Student: The target is an ArsR/SmtB family transcription factor from an uncultured Roseobacter species.

Target sequence: MAENDIFRALADPTRRAIFEKLAAGSMNASALRKGMEISQPAMSQHLSILRDAKLVRQERQGRFVNYEVDPEGLTLIVHWLAKYHTFWPSRIADLKVLLKEIDQ

Starting binder: MSPEEKRERTRRIADRLDDAFADLLEDFRESGFGSGDDEGRAMFRAIESLKRAALALLERLAR

Modelled complex:
């Protein structure tokens, strides 16, 4: 299931930190490594895992590749919550509406 | 819509999103979901990260 990929991708605290940095603003891999004690190959692997989980996406900006949060991942996790937790239907419905407005 | 109107609408959406996630996470916690296992704890932390990411995206759009 696609939501399992999301949870596995965000089980690592380093990947959570990367994801949250990108939520604050798009940036390239060099900028992401600033202040983090990880190698360039390790960052590249983390970004690949996050991209494959639909949590981040690439955006070409001239010669540089920037990364940004992919709203599709947020939508998938809200869909998962709606599927498995029926006693929260109104709260989950509110979240789905609000997350669609973010993506627009 | 003017840029100021867009920023105000975006701020109201962010406040509602923050409230909705807070209520969901509290209900999640009170239901015992994720209690006592690593998978459940990782899921709870992932949902928290997703909440913070959604709010950060809205804040950027409000600028």
């Amino acid at each position: 299931m696609a939501e399992n990929d999301i949870f596995r991708a965000l089980a690592d605290p380093t990947r959570r930190a990367i994801f949250e940095k990108l939520a604050a603003g798009s940036m390239n891999a060099s900028a992401l490594r600033k202040g983090m004690e990880i190698s360039q190959p390790a960052m590249s692997q983390h970004l690949s895992i996050l991209r494959d989980a639909k949590l981040v996406r690439q955006e070409r900006q001239g010669r540089f590749v920037n990364y940004e949060v992919d709203p599709e991942g947020l939508t998938l996790i809200v869909h998962w919550l709606a599927k498995y937790h029926t006693f929260w239907p109104s709260r989950i419905a509110d979240l789905k509406v609000l997350l669609k407005e973010i993506d627009q | 819509m003017s840029p100021e109107e867009k920023r105000e609408r975006t701020r109201r959406i962010a406040d509602r999103l923050d409230d909705a996630f807070a209520d969901l996470l509290e209900d999640f916690r009170e239901s015992g979901f994720g209690s006592g296992d690593d998978e459940g704890r990782a899921m709870f932390r992932a949902i928290e990260s997703l909440k913070r990411a959604a709010l950060a995206l809205l804040e950027r759009l409000a600028r």

Tutor: All structures here are computer models, and every effect on binding is predicted from them rather than measured.

Student: What does S31G do in the binder's first helix?

Tutor: S31 has no lasting contact with the target, and predicted binding is essentially unchanged. Glycine makes no contact either, so the starting binder remains our working design.

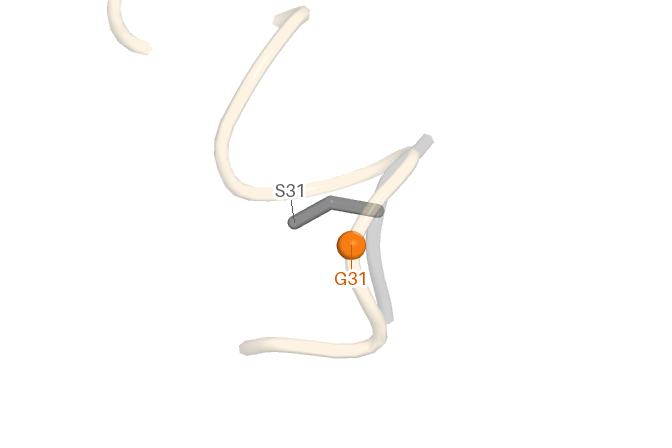
S31G, with the old side chain gray and the new orange; target residues are blue in these close-ups, but none is near enough here. Only one of the repeated predictions is pictured each time, with dashes for its possible hydrogen bonds; the text goes by what most predictions agree on, which may be fewer bonds.

Student: And L24I, in the same helix?

Tutor: L24 rests against target W88. The variant comes out level in the prediction, so we keep leucine. Isoleucine touches target L81 as well as W88, and in a shifted pose binder A20 picks up W88 while binder D27 loses it. These changes may simply cancel.

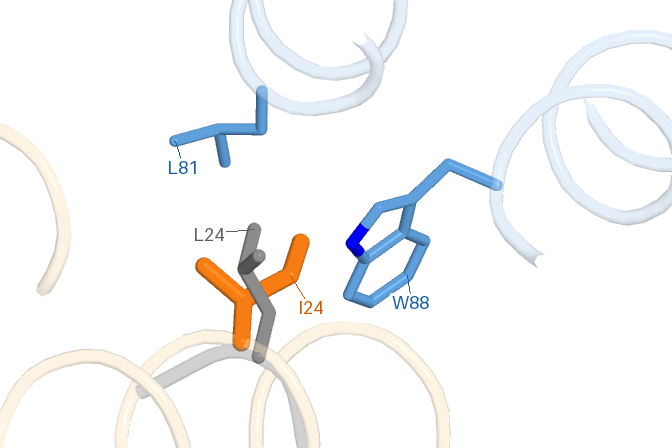
L24I beside target L81 and W88.

Student: What about A54L, in the second helix?

Tutor: A54 only grazes target L74 and I102. The replacement is expected neither to help nor to hurt, and is not kept. Leucine settles against target L74, but the binder shifts, gaining salt bridges to target D94 and E101 while binder L24 and D27 leave target W88. It looks like an even trade.

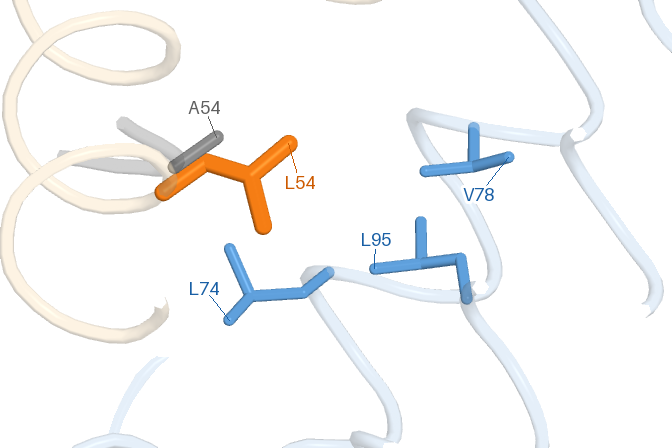
A54L near target L74, V78 and L95.

Student: How does I13L fare?

Tutor: I13, in the first helix, lies against target E101. Predicted binding is improved, and L13 enters the working design. It keeps that contact and adds target L98. Leucine branches farther from the backbone than isoleucine, which probably lets it reach this nonpolar neighbor, and it generally suits a helix better.

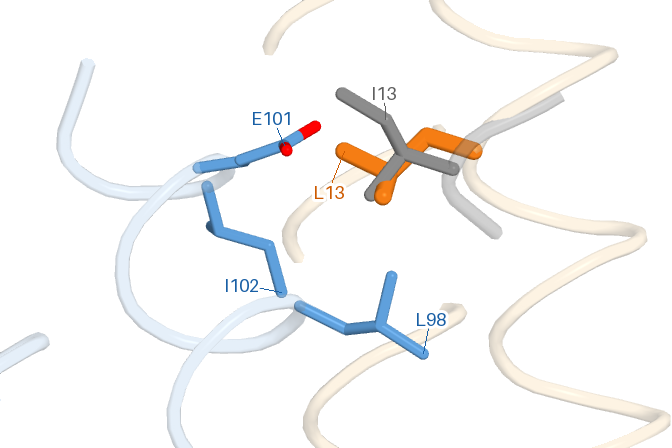
I13L with target L98, E101 and I102.

Student: What happens with L24W?

Tutor: In the current model, L24 just brushes target R91 and L95. The variant is less likely to bind, by the model, so leucine stays. No reliable bound arrangement emerges, leaving no new contacts to read. The rigid indole may be too large for the space.

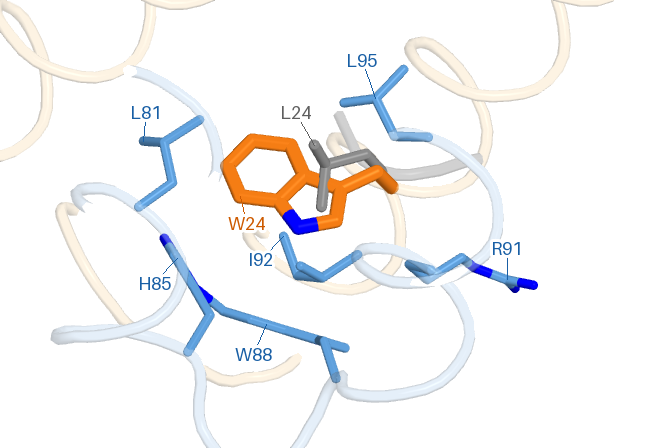
L24W overlaid on the earlier pose, near target W88, R91 and L95.

Student: And S49T, midway along the second helix?

Tutor: S49 touches target R16 and E20, and hydrogen-bonds to E20. Threonine comes out ahead in the prediction and is carried forward. It still touches both and now reaches target F19, though the hydrogen bond is absent from this model. Its extra methyl group plausibly fits a spot where charged and aromatic side chains meet.

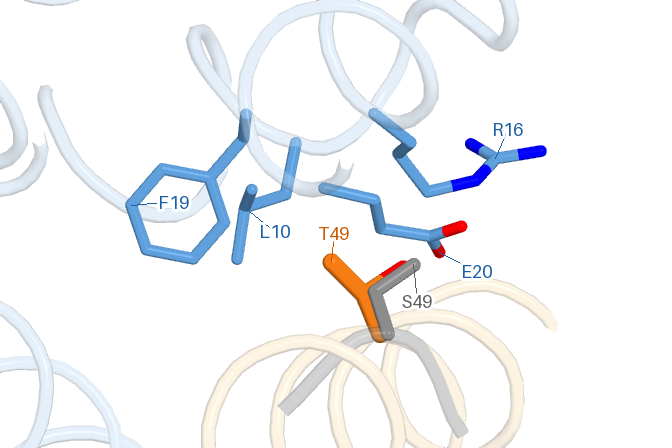
S49T among target R16, F19 and E20.

Student: What does R9M do?

Tutor: R9, early in the first helix, hydrogen-bonds to the backbone of target E101 and Q104. The replacement is predicted to destabilize the complex, so we retain arginine. The binder takes a different pose, with methionine against target D94 and L98. Methionine cannot donate those hydrogen bonds, which may have anchored the binder at the target's C-terminal end.

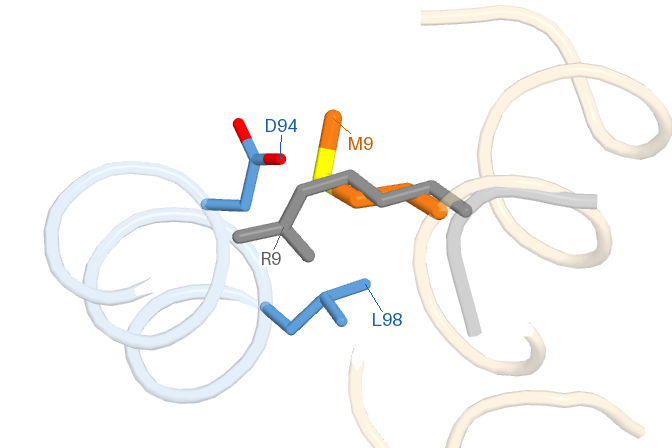
R9M near target D94 and L98.

Student: How about L58A, toward the end of the second helix?

Tutor: L58 leans on target I102. Predicted binding is reduced, and leucine stays. Alanine makes no lasting contact, presumably because it is too short. Binder L57 gains target A23, but binder R9 loses its bond to target Q104 and binder E39 leaves target Y84.

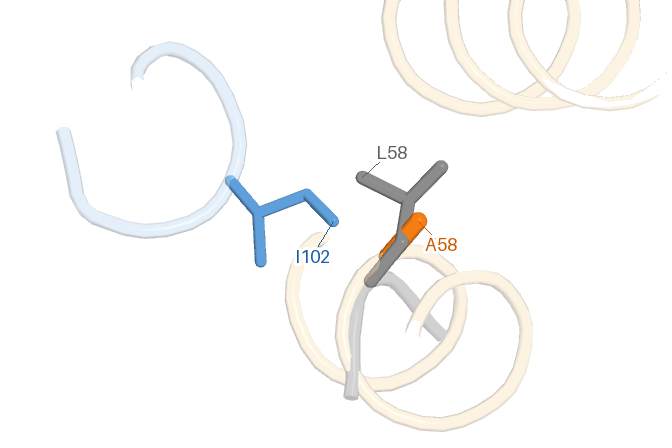
L58A opposite target I102.

Student: What comes of R9N+I47K+R60Y?

Tutor: R9 makes those backbone hydrogen bonds. In the second helix, I47 contacts target L81, and R60 lies over target A24 and G25. This variant falls far behind in the prediction and is dropped, with no trustworthy pose. Asparagine may be too short for arginine's bonds, and lysine brings charge to a nonpolar contact, but we cannot separate the three effects.

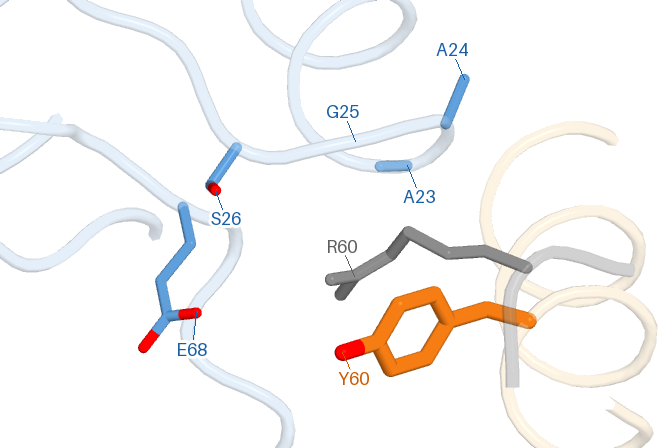
R60Y from the combined variant, overlaid on the earlier pose near target A24, G25 and E68.

Student: And L13F?

Tutor: L13 sits among target L98, E101 and I102. Phenylalanine is expected to hurt, so we keep leucine. In a different pose, the ring meets target W88, R91, D94, L95 and L98. It may not fit the original niche, and touching more residues elsewhere does not compensate in the prediction.

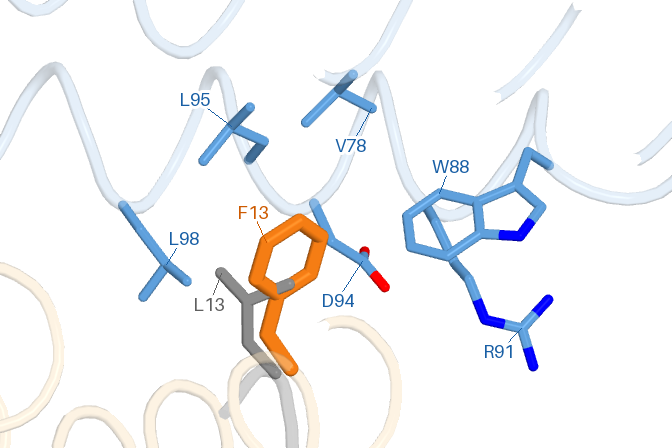
L13F with target W88, R91, D94, L95 and L98.

Student: What about L24V?

Tutor: L24 is only lightly in touch with target R91 and L95. Valine makes the binder less likely to bind, by the model, and is set aside. It contacts target W88, and some packing appears on target F7 and W80, but binder R9 loses both backbone bonds and binder L13 loses target I102. With isoleucine tolerated and tryptophan disfavored, position 24 seems to prefer leucine's size.

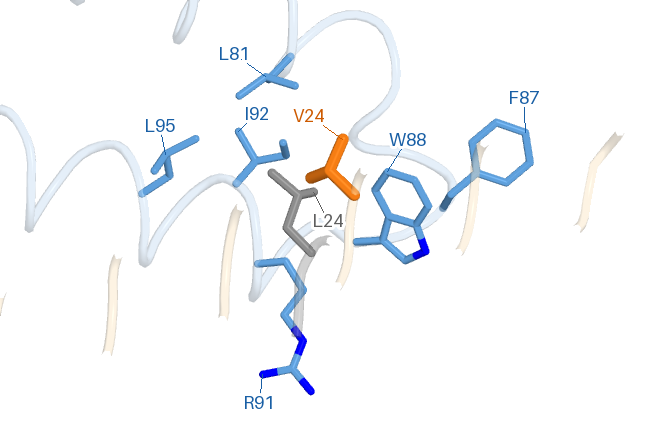
L24V near target F87, W88, R91 and L95.

Student: How does A46W turn out?

Tutor: A46, in the second helix, touches target W80. Predicted binding is sharply reduced, and the working design stands. The model finds no convincing placement for the binder. Tryptophan probably needs more room than the target leaves here.

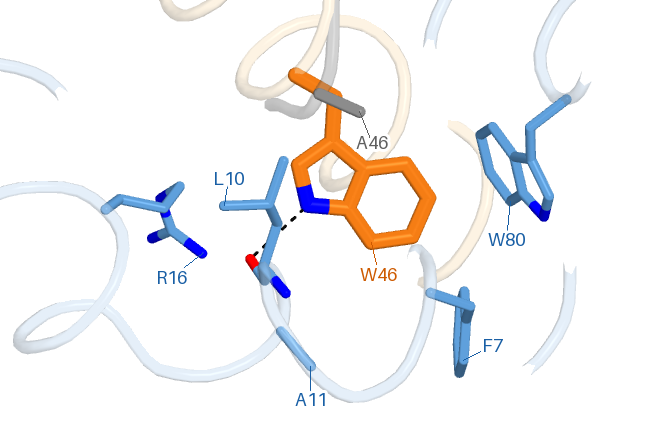
A46W among target F7, L10 and W80.

Student: And L57F, farther along that helix?

Tutor: L57 rests on target I102. The variant comes out behind in the prediction, so leucine remains. The ring contacts target V69 instead and the pose shifts, costing binder R9 its backbone bonds and binder L13 its contact with target I102. Accommodating the ring may pull the binder away from the target's tail.

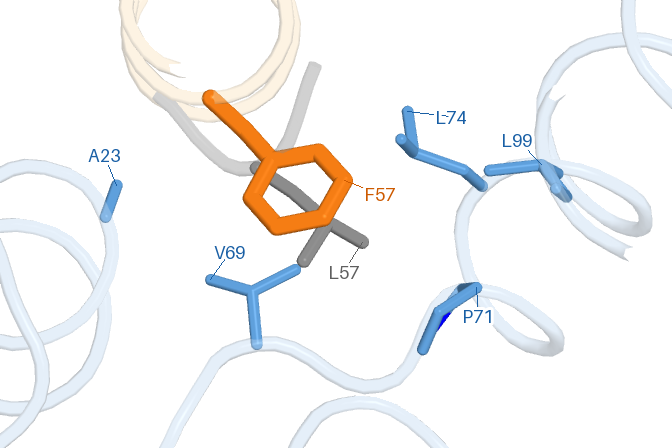
L57F near target V69, P71 and L74.

Student: What does A46I do?

Tutor: Alanine here contacts just target W80. Isoleucine is predicted to stabilize the complex and joins the working design. It spans target F7, L10 and W80, apparently filling a hydrophobic hollow too large for alanine and too small for tryptophan. Binder T49 also gains a hydrogen bond to target E20 and binder R60 a salt bridge to target E68, while binder E39 leaves target Y84.

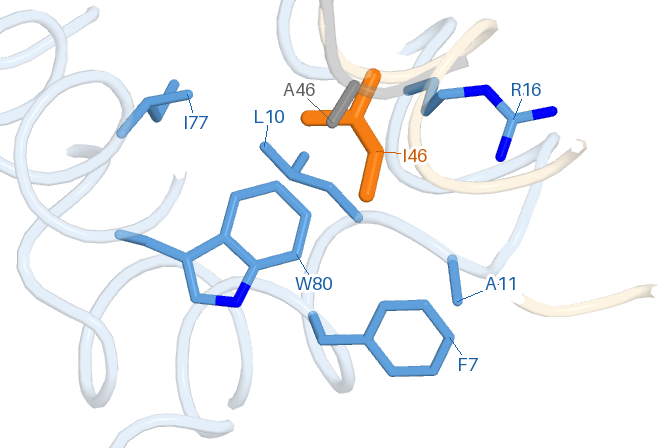
A46I with target F7, L10 and W80.

Student: What about A20T, in the binder's first helix?

Tutor: A20 hardly reaches target L95 and L98. Predicted binding is about the same, and we keep alanine. Threonine does make contact with both leucines, but placing a hydroxyl beside them may offset the closer fit.

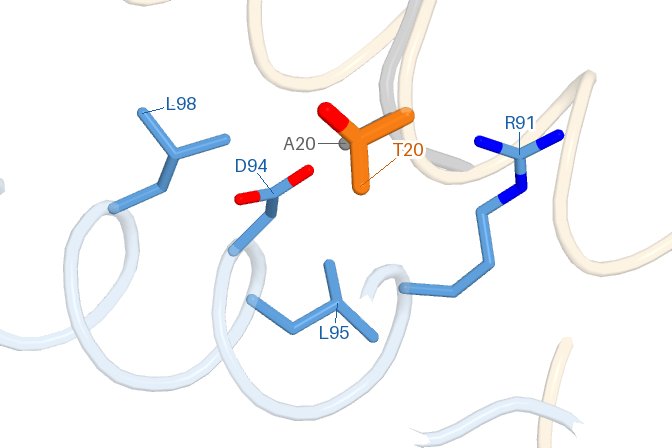
A20T beside target L95 and L98.

Student: And A56L, in the second?

Tutor: A56 faces target A23 and A24. The variant is about as likely to bind, by the model, and is not adopted. Leucine touches the same pair, so its bulk finds no new partner. Small gains elsewhere, on target F7, A11 and F87, come with binder R60 leaving target A24.

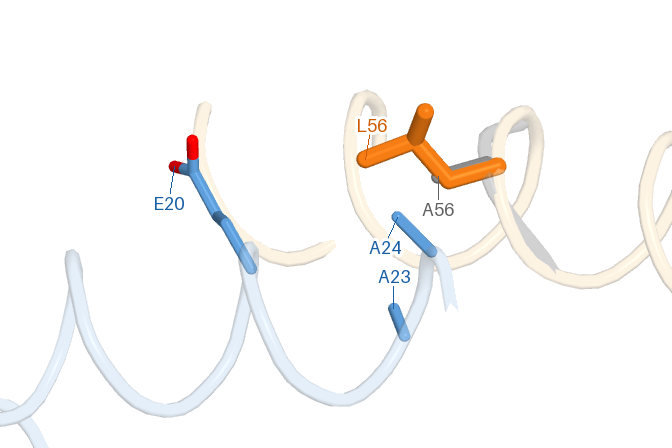
A56L by target E20, A23 and A24.

Student: How does A56V compare?

Tutor: Again we start from alanine against target A23 and A24. Valine is expected to hurt a great deal, so alanine stays. It touches the same pair, while binder R60 loses its salt bridge to target E68 and binder L61 leaves target D103. The contacts hardly explain so large a drop. Since leucine is tolerated, branching close to the backbone may be the problem.

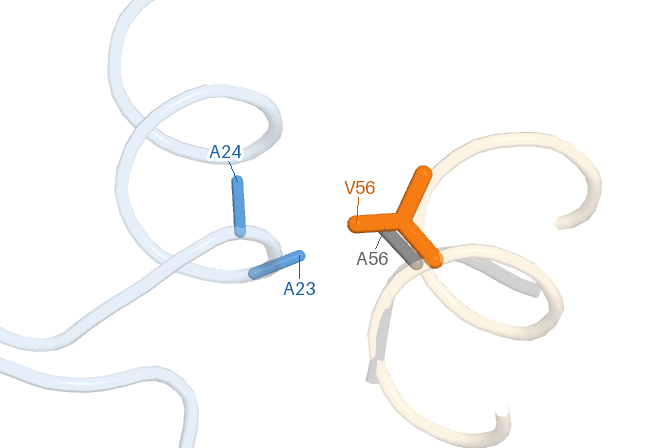
A56V facing target A23 and A24.

Student: What happens with F33S+D38E+R60N?

Tutor: F33, in the loop between the binder's helices, lies on target Y84 and H85. D38, early in the second helix, has no persistent contact. R60 touches target A24 and G25 and forms the salt bridge with target E68. The combination comes out ahead in the prediction and becomes the working design. S33 merely skims target T86, E38 stays out of contact, and N60 touches target A24 and hydrogen-bonds to the backbone of target A23. Binder T49 loses target F19. The short amide may suit the end of that target helix, but no replacement can be credited alone.

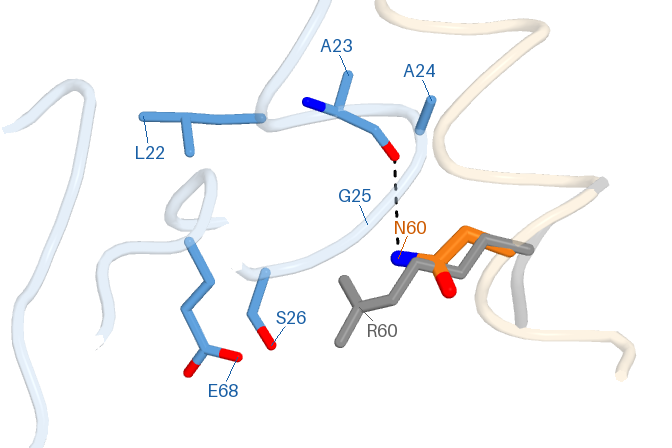
R60N from the combined variant, near target A23, A24, G25 and E68.

Student: Which design is best overall?

Tutor: The one carrying I13L+F33S+D38E+A46I+S49T+R60N. It comes out far ahead of the starting binder in the prediction, with a confidently modelled interface.

Its sequence is: MSPEEKRERTRRLADRLDDAFADLLEDFRESGSGSGDEEGRAMFRIIETLKRAALALLENLAR

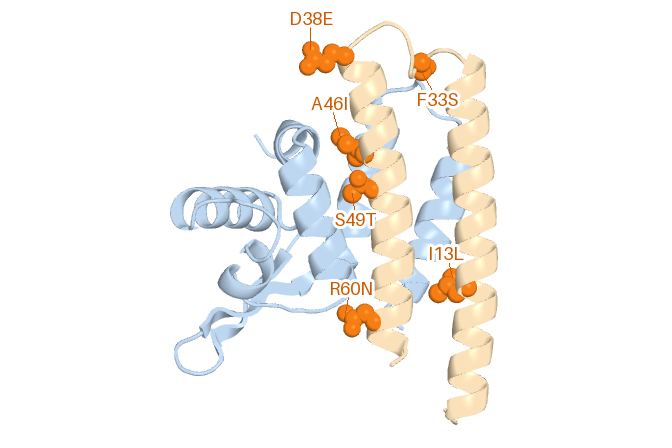
The whole final complex, with the target pale blue, the binder pale orange and the side chains changed from the start as orange spheres.

Student: So what does this target want from a binder?

Tutor: The predictions favor medium-sized aliphatic side chains on its hydrophobic surfaces. Binder L13, L17, L57 and L58 gather around target L98 and I102. Binder I46 fills the space by target F7, L10 and W80, and binder L24 joins F28 against target F87 and W88. Binder F21, M43, I47 and L50 extend this nonpolar face, though none is varied on its own.

Around it, the models favor polar groups with a partner in reach: binder R9 at the backbone of target E101 and Q104, T49 at target E20, and, less certainly, N60 at the backbone of target A23. Salt bridges also link binder D23 and D27 to target R91, binder R16 to target E101, and binder R52 to target E20, but their individual worth is untested.

The predictions argue against phenylalanine at binder positions 13 and 57, tryptophan at 24 and 46, valine at 24 and 56, alanine at 58, and methionine in place of R9. Extra contacts seem to pay when the side chain fits without displacing the rest of the binder.